Designing a minibinder against a Flavobacteriales four helix bundle protein

Target, the four helix bundle protein or possibly one domain of it: MNLPKADGRFQNQDSKEEELSSKKRFENLEVYQTACKFDNLLCSIFTYERSQKDPGLRAQVLNSSGSCQDNIAEGYERGGNAELMNFLRIAKGSIGESRSQVLRAKEREWISQDECDSLIPLAESISKQLGGYLSYLKKSGMKGERYLKEPGPRYGSDIDLLNLES

Starting binder: MKSRAERIRAAREAQDALDIFGVKVDIYLVFDGDEDPEKILARVRRESADLDEVLAGADPDIAAPFRADSERLLRRLEEALAAQ

Structure prediction before any mutation:
């Protein structure tokens, strides 16, 4: 039935536990996946050749995008409500910085309007999702815990989640 | 057929609604609370229906990717709850 426990990789029970565990990883957060999508699109648009006339701007926008991703991950991994909120605020600032740099690249005609229009909504989506998380964590009242806990969600009656910070 | 401005507004409204829905799914998946899984799923399904209504007002080509994402998010939650 079960394979030898030495590696454990092919047992059905291990697969279920990995799937459950993977659902609680920062990689599986929608906000993180959106941030990765934004970064990938930035890289495809801000190629090295295209950016040769302003390599500083390319470095800046890729740094701020990477900072957004990294701060989401770090906040998640550190645990504790206060630390998570602090890192999510930094991530929100970083994606705002990315949005400003994309707008500047468009103004300088390094990217097209279509390319700008593909990037800006992603940056805004990331910012709104981070704002939603921050609003939620402020209301949860959870303090200093490694893993955050809260009263049950009150979807539909919790209008503050609909009033996301952006 | 709707104007360019109406299509842009519909897409923006759809994205805002999907962002809210996604945050609620993430809150459940990140914050493993003691709530009854069926109550959580029922609440999320009701909110998915609200998103569907927003999408029903948009041109099909605009609505389709948002509807696909909404369905993906609901499936993730259903699968997570079924694995408990």
């Amino acid at each position: 039935m079960n394979l030898p426990k030495a590696d454990g990789r092919f047992q059905n029970q291990d697969s279920k536990e990995e799937e459950l565990s993977s659902k609680k990883r920062f990689e599986n957060l929608e906000v993180y996946q959106t941030a990765c999508k934004f970064d990938n699109l930035l890289c495809s648009i801000f190629t090295y050749e295209r950016s040769q006339k302003d390599p500083g701007l390319r470095a800046q926008v890729l740094n701020s995008s990477g900072s957004c991703q990294d701060n989401i991950a770090e906040g998640y991994e550190r645990g504790g409500n206060a630390e998570l909120m602090n890192f999510l605020r930094i991530a929100k600032g970083s994606i705002g910085e990315s949005r400003s740099q994309v707008l500047r690249a468009k103004e300088r005609e390094w990217i097209s309007q279509d390319e700008c229009d593909s990037l800006i909504p992603l940056a805004e989506s990331i910012s709104k999702q981070l704002g939603g998380y921050l609003s939620y964590l402020k209301k949860s009242g959870m303090k200093g815990e490694r893993y955050l806990k809260e009263p049950g969600p009150r979807y539909g009656s919790d209008i503050d989640l609909l009033n996301l910070e952006s | 057929m709707k104007s360019r401005a109406e299509r842009i507004r519909a897409a923006r409204e759809a994205q805002d609604a999907l962002d809210i829905f996604g945050v609620k799914v993430d809150i459940y998946l990140v914050f493993d609370g003691d709530e009854d899984p069926e109550k959580i799923l029922a609440r999320v399904r009701r909110e998915s229906a609200d998103l569907d209504e927003v999408l029903a007002g948009a041109d099909p080509d605009i609505a389709a990717p948002f509807r696909a994402d909404s369905e993906r998010l609901l499936r993730r939650l259903e699968e997570a709850l079924a694995a408990q």

Nothing here has been assayed: every structure and every effect on binding is a model's prediction.

The first variant changes binder Ile20 to Gln, Leu29 to Arg and Glu47 to Tyr, and it is expected to be a much weaker binder than the starting design. No reliable complex is predicted. Ile20 and Leu29, in helix 1, only graze the target beforehand, and Glu47, in helix 2, has no lasting contact, so the contacts do not explain the loss. The starting design remains the running best.

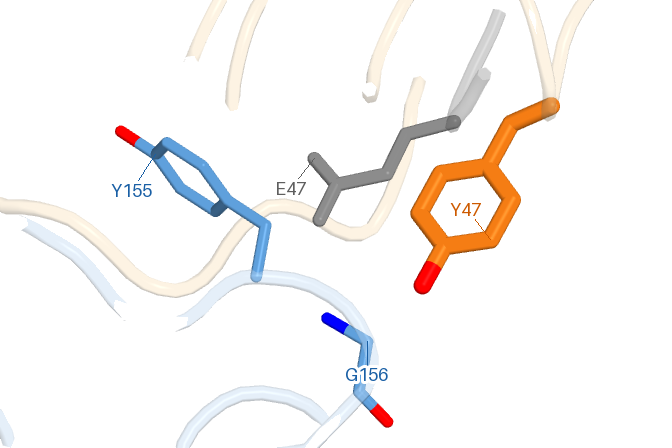
Glu47 to Tyr, overlaid on the earlier pose near target Tyr155 and Gly156, with the old side chain gray, the new one orange and target residues blue. These views use one predicted model apiece and draw its polar contacts as dashes; only those that persist from model to model count as bonds in the text.

Changing Ile27 to Ala, Phe31 to Ala and Arg76 to Val is computed to be highly unfavorable, and the binder cannot be placed with confidence. In the running best, Ile27 rests on target Tyr136, and Phe31, in the loop after helix 1, lies against target Tyr133 and Leu148. Arg76, in helix 3, forms a salt bridge with target Glu30 and a hydrogen bond to the backbone of Asn28. The mutations probably strip away hydrophobic and charged anchors together.

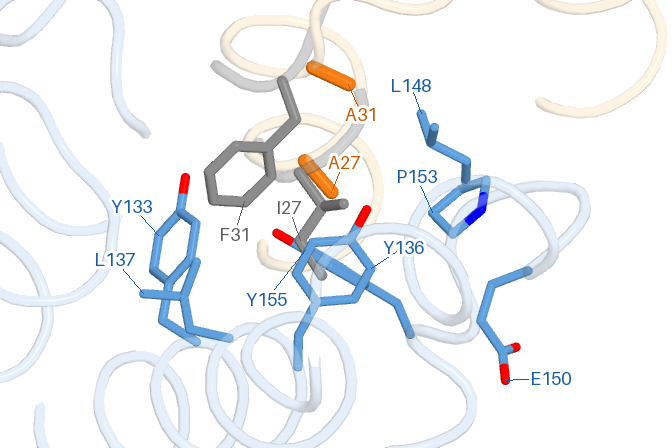
Phe31 to Ala and Ile27 to Ala, with target Tyr133, Tyr136 and Leu148.

With Leu29 to Val, Val30 to Met and Ile62 to Val, the design is expected to be a stronger binder. Val30, at the end of helix 1, touches only target Leu29 and Tyr76, whereas Met also reaches Lys24, Arg25 and Asn28. The binder shifts, and its Asp32 stops packing against target Lys24. Since binder position 29 still only brushes the target and position 62 stays clear, the long, flexible Met is the likeliest contributor, though it is not tested alone. This variant becomes the running best.

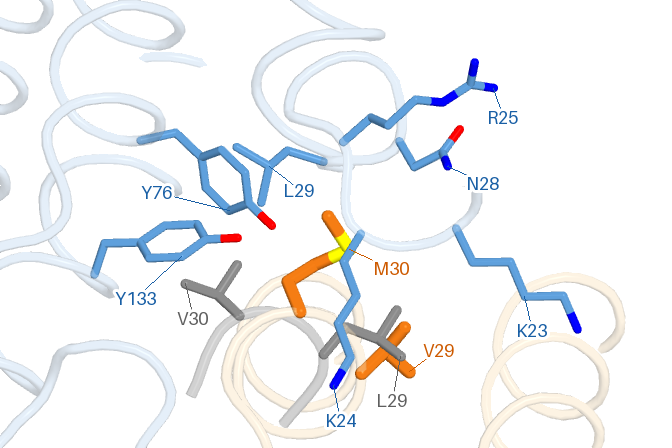
Val30 to Met and Leu29 to Val, with target Lys24, Arg25, Asn28, Leu29 and Tyr76.

Next come Asp19 to Glu, Val23 to His, Lys24 to His and Ala83 to Trp, a set computed to be very unfavorable. No dependable binding mode emerges. In helix 1 of the running best, Asp19 hydrogen-bonds to target Ser125 and Gln129, while Val23 lies on Gln129, Gly132 and Tyr133. Glycine lets a partner helix approach closely, so a bulky His may not fit, and a longer Glu may overshoot its partners. The other two positions have little or no contact.

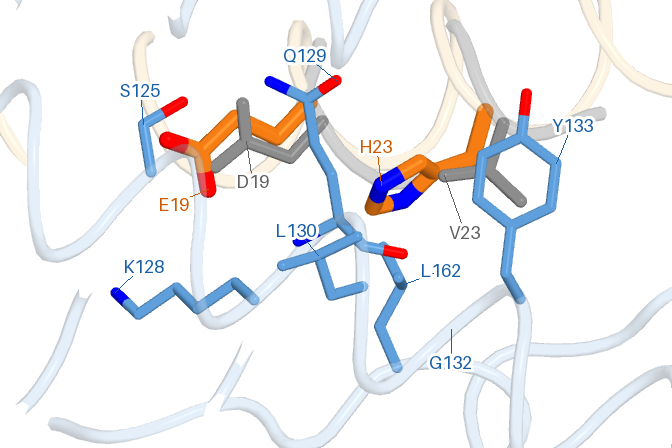
Val23 to His and Asp19 to Glu, overlaid on the earlier pose beside target Ser125, Gln129, Gly132 and Tyr133.

A variant carrying Asp16 to Ser, Lys24 to Arg, Arg43 to Glu and Gly57 to Lys is expected to be a stronger binder. Only position 16, in helix 1, meets the target: its salt bridge with target Lys128 gives way to a hydrogen bond and packing against the same lysine as the pose adjusts. Exposed salt bridges are often worth little, and replacing a helical Gly may also steady the binder. All four mutations are carried into the new running best.

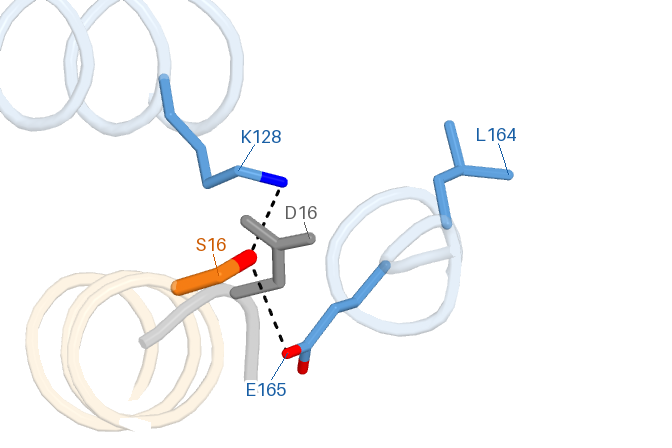
Asp16 to Ser beside target Lys128.

Gln15 to Met, Ser16 to Asn, Asp26 to Ser and Arg46 to Leu together give what is expected to be a far weaker binder. Asp26, in helix 1, packs against target Leu29, Glu30 and Tyr133 and hydrogen-bonds to the Glu30 backbone and Tyr133. Ser retains only the Tyr133 contacts, so relieving the like-charge pairing with Glu30 comes at a price. Asn16 loses the hydrogen bond to target Lys128, and position 15 moves from target Ser125 to Pro121. The damage may well be shared.

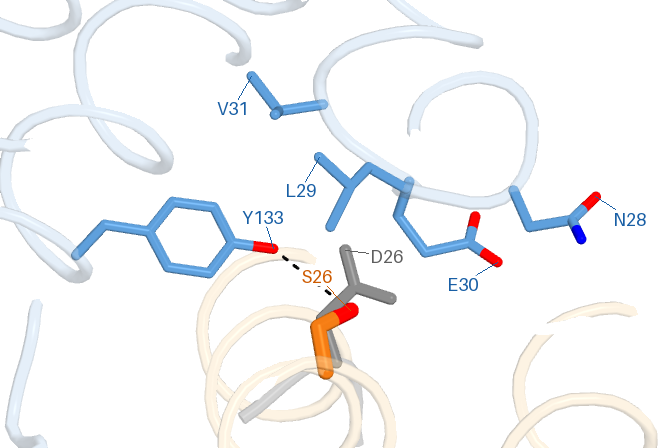
Asp26 to Ser, with target Leu29, Glu30 and Tyr133.

The combination of Ser16 to Tyr, Ile27 to Leu and Leu73 to Gly is computed to be strongly unfavorable. Tyr16 still leans on target Lys128 but without the hydrogen bond, and binder Asp19 stops packing there. Leu27 adds target Tyr133 to its Tyr136 contact, while Gly73 gives up the packing on target Glu30. Glycine also tends to destabilize helices, so helix 3 itself may suffer.

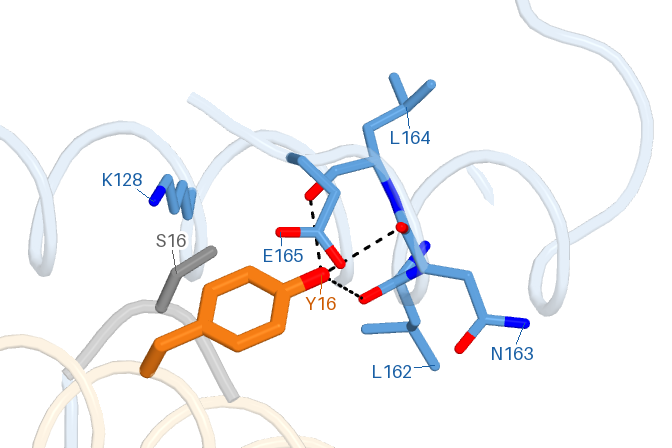
Ser16 to Tyr near target Lys128 and Leu162.

A much weaker binder is expected from Ala17 to Gln, Phe31 to Met, Asp32 to Ser and Leu73 to Ala. Phe31 sits among target Leu29, Leu84 and Tyr133, but Met merely skims Tyr136, which suggests that a hydrophobic anchor has come loose. The binder moves, gaining some contacts through its Met30 and Asp26 but losing the hydrogen bond from Ser16 to target Lys128. Ala73 still touches target Glu30, and positions 17 and 32 make little or no contact.

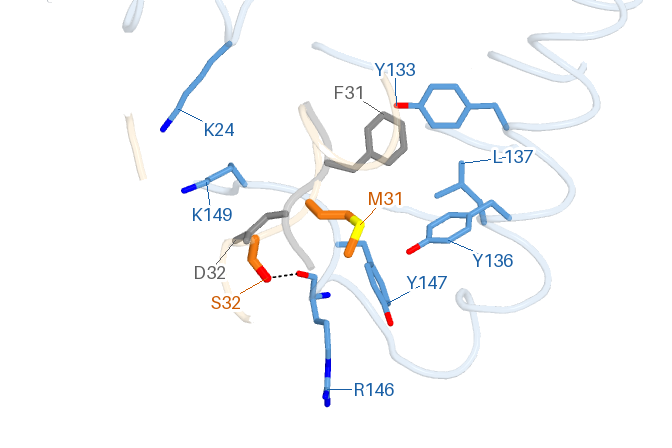
Phe31 to Met and Asp32 to Ser, with target Lys24, Tyr133, Tyr136 and Arg146.

Mutating Val23 to Trp, Val29 to Glu and Met30 to Asp is computed to be very unfavorable, with no credible complex. Trp is probably too large for the close approach to target Gly132. Asp is short and charged, a poor substitute for a Met that spreads over target Leu29, Tyr76 and their neighbors. Either could account for the result, whereas binder Val29 has little contact to lose.

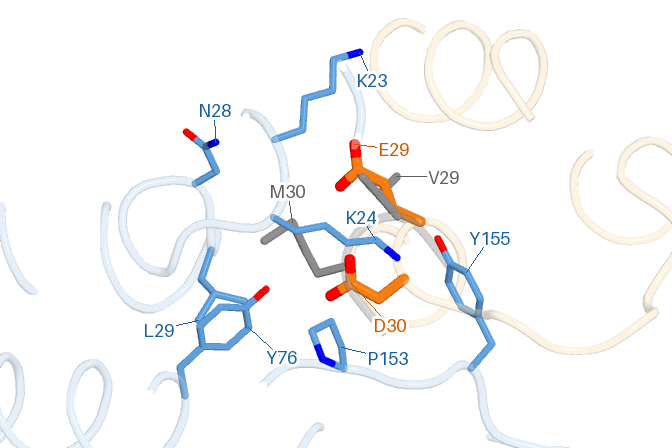
Met30 to Asp and Val29 to Glu, overlaid on the earlier pose near target Lys24, Leu29 and Tyr76.

The variant with Arg24 to Ile, Val29 to Ile, Met30 to Tyr and Ala83 to Trp is expected to be a weaker binder. Tyr30 holds on to target Leu29 and Tyr76 but loses Lys23, Lys24, Arg25 and Asn28, perhaps because a rigid ring cannot follow the surface as Met does. Trp83, at the end of helix 3, gains contacts with target Lys16, Leu20 and Lys23, yet these do not put the variant ahead.

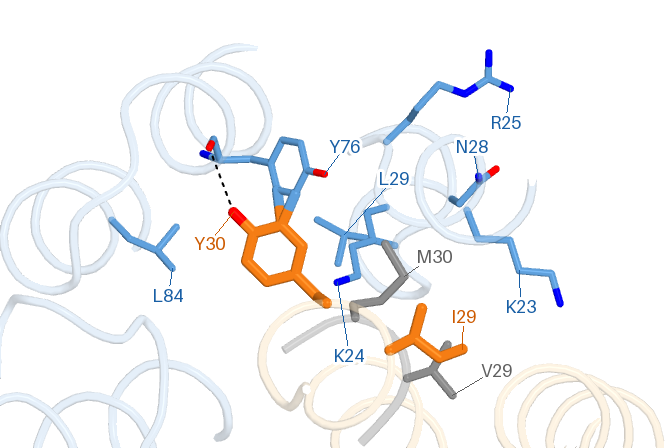
Met30 to Tyr and Val29 to Ile, with target Lys24, Asn28, Leu29 and Tyr76.

Ile20 to Asn, Ile27 to Val, Val29 to Glu and Gly33 to Leu are computed to be about neutral together, so the running best stands. Val27 keeps target Tyr136 and adds Tyr133, while the other three positions remain peripheral. In the shifted pose, binder Met30 gains target Leu84 and Asp26 gains a hydrogen bond to the backbone of target Val31, but Ser16 loses its bond to target Lys128. Gains and losses seem to cancel.

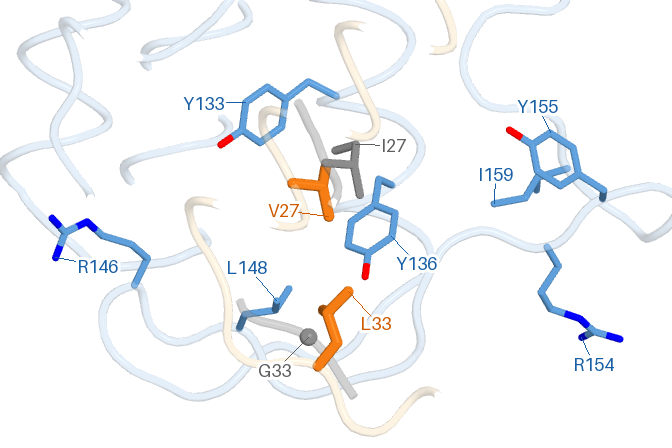
Ile27 to Val and Gly33 to Leu, with target Tyr133, Tyr136 and Leu148.

Introducing Ile8 to Trp, Val23 to Ile, Asp32 to Glu and Arg72 to Leu is expected to yield a far weaker binder. Ile23 keeps the partners of Val, Trp8 settles on target Asp117, and Glu32 forms a salt bridge with target Lys24. The evident loss is in helix 3, where Leu72 cannot replace the salt bridge from Arg to target Glu30. That pair may matter more than the new contacts, although crowding by Ile23 cannot be excluded.

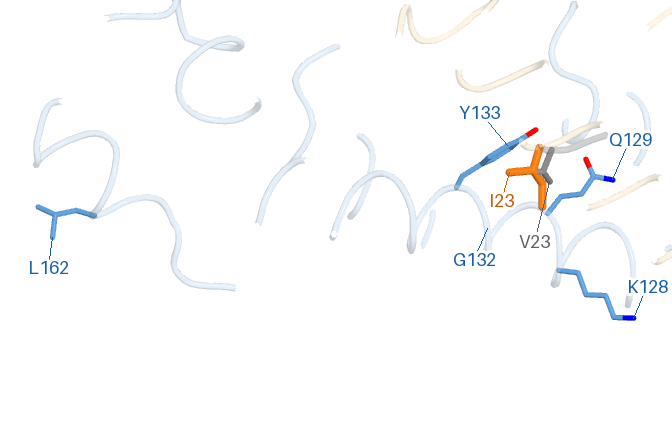
Val23 to Ile, with target Gln129, Gly132 and Tyr133.

Arg12 to Asn, Glu13 to Lys, Ile27 to Phe and Met30 to Asp are computed to be highly unfavorable, leaving the binder without a trustworthy placement. Positions 12 and 13 have little or no contact to lose, but Phe27 may crowd target Tyr136. Both variants with Asp30 end this way, which hints that its short, charged side chain is unwelcome against target Leu29 and Tyr76.

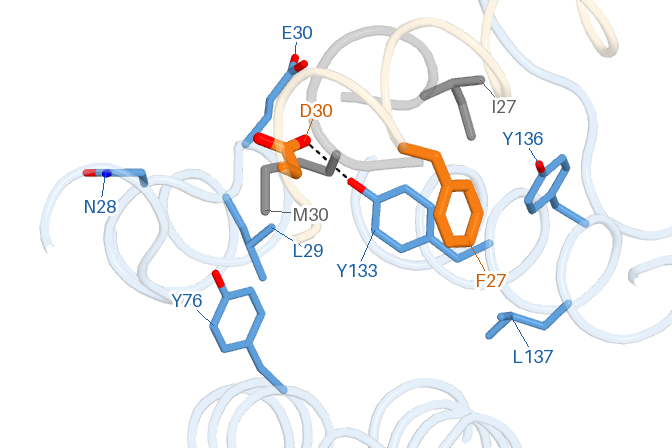
Met30 to Asp and Ile27 to Phe, with target Leu29, Tyr76, Tyr133 and Tyr136.

With Ser16 to Asp, Ile27 to Leu, Glu35 to Ala and Arg72 to Lys, the design is expected to be a much weaker binder. Asp16 restores the salt bridge to target Lys128, and Leu27 again touches target Tyr133 and Tyr136. Lys72 keeps the positive charge yet loses target Glu30 and only grazes Gln33, suggesting that the reach and forked tip of Arg matter. Leu27 also appears in two poor variants, however, so the cause is uncertain.

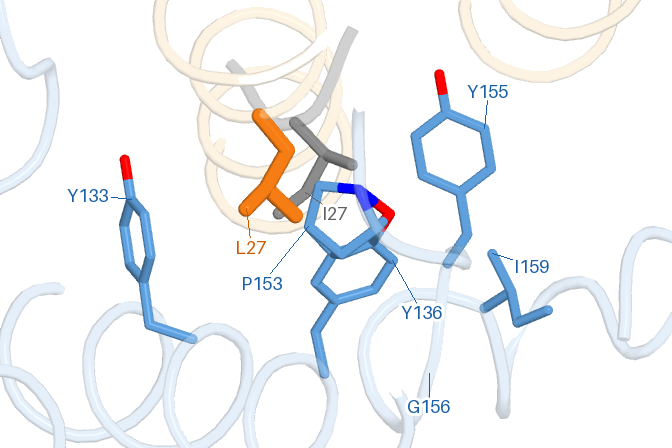
Ile27 to Leu beside target Tyr133 and Tyr136.

For Met30 to Gln, Phe31 to Leu, Gly33 to Ala and Glu35 to Gln, the computed effect is roughly neutral, and the running best is retained. Gln30 still packs on target Asn28 and Leu29, and it hydrogen-bonds to Tyr76 and the backbone of Ser21, Lys23 and Arg25. Leu31 lies against target Tyr76, Leu84 and Tyr133. A long, uncharged side chain at 30 can apparently trade packing for hydrogen bonds, while Leu preserves the hydrophobic anchor next door.

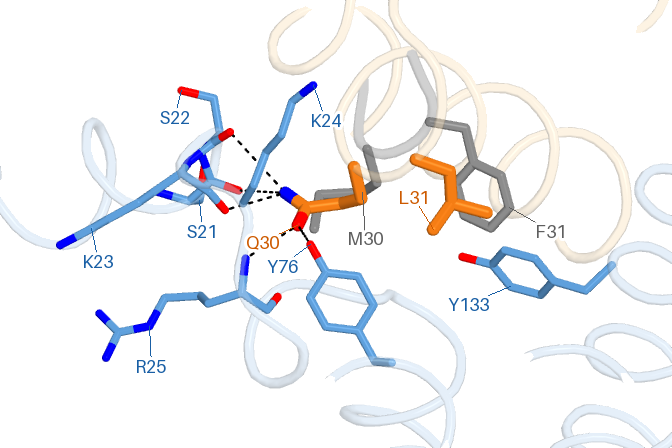
Met30 to Gln and Phe31 to Leu, with target Ser21, Lys23, Arg25, Tyr76 and Tyr133.

The variant with Ile8 to Leu, Gly33 to Lys, Asp50 to Arg and Ala68 to Pro is expected to be a much stronger binder, and it becomes the running best. The contacts offer no clear reason. Loop residue Lys33 just brushes target Tyr136, the other three make no lasting contact, and binder Asp19 and Arg76 each lose a hydrogen bond, to target Gln129 and Asn28 respectively. The pose shifts, so the mutations may act indirectly through the binder's shape.

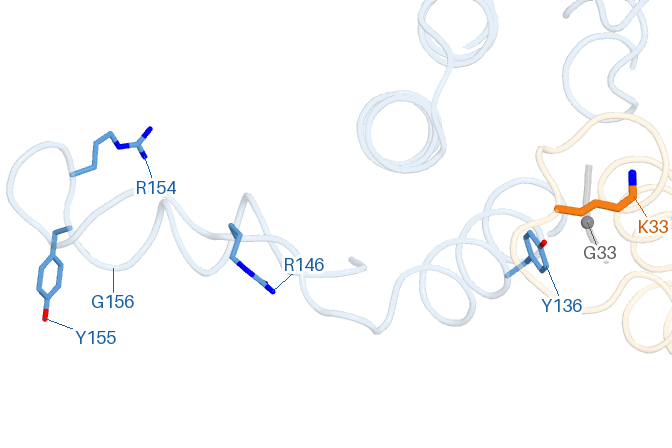
Gly33 to Lys near target Tyr136 and Arg146.

This last variant is the best overall, with a confidently modelled interface, and it is expected to be a far stronger binder than the start.

Final binder: MKSRAERLRAAREAQSALDIFGVRVDIYVMFDKDEDPEKILAEVRRESARLDEVLAKADPDVAAPFRPDSERLLRRLEEALAAQ

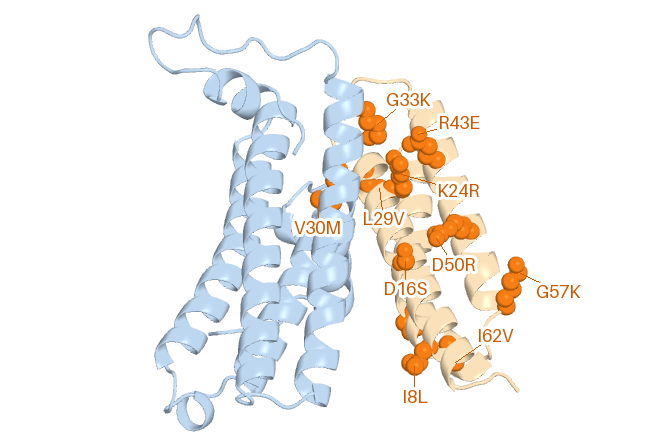
The final complex, with the target pale blue, the binder pale orange and side chains that differ from the start as orange spheres.

The predictions favor a binder whose first helix carries most of the interface. It offers a small, polar Ser16 to target Lys128, Asp19 to Ser125 and Gln129, and a compact Val23 to the surface around Gly132. Binder Asp26 hydrogen-bonds to target Tyr133 and the Glu30 backbone, and Ile or Val at 27 covers target Tyr136, joined by binder Ile40 in the final design. Position 30 suits a long, flexible, uncharged Met or Gln against target Asn28, Leu29 and Tyr76, and position 31 suits Phe or Leu against target Leu84 and Tyr133. From helix 3, Arg72 and Arg76 pair with target Glu30 while Leu73 packs against it.

The predictions argue against larger residues at binder position 23, Asp at 30, Ala, Leu or Phe at 27, Ala or Met at 31, smaller residues at 73, and replacing either Arg that faces target Glu30. Every mutation here comes with others, so these preferences are inferences, and added contacts alone do not reliably signal stronger predicted binding.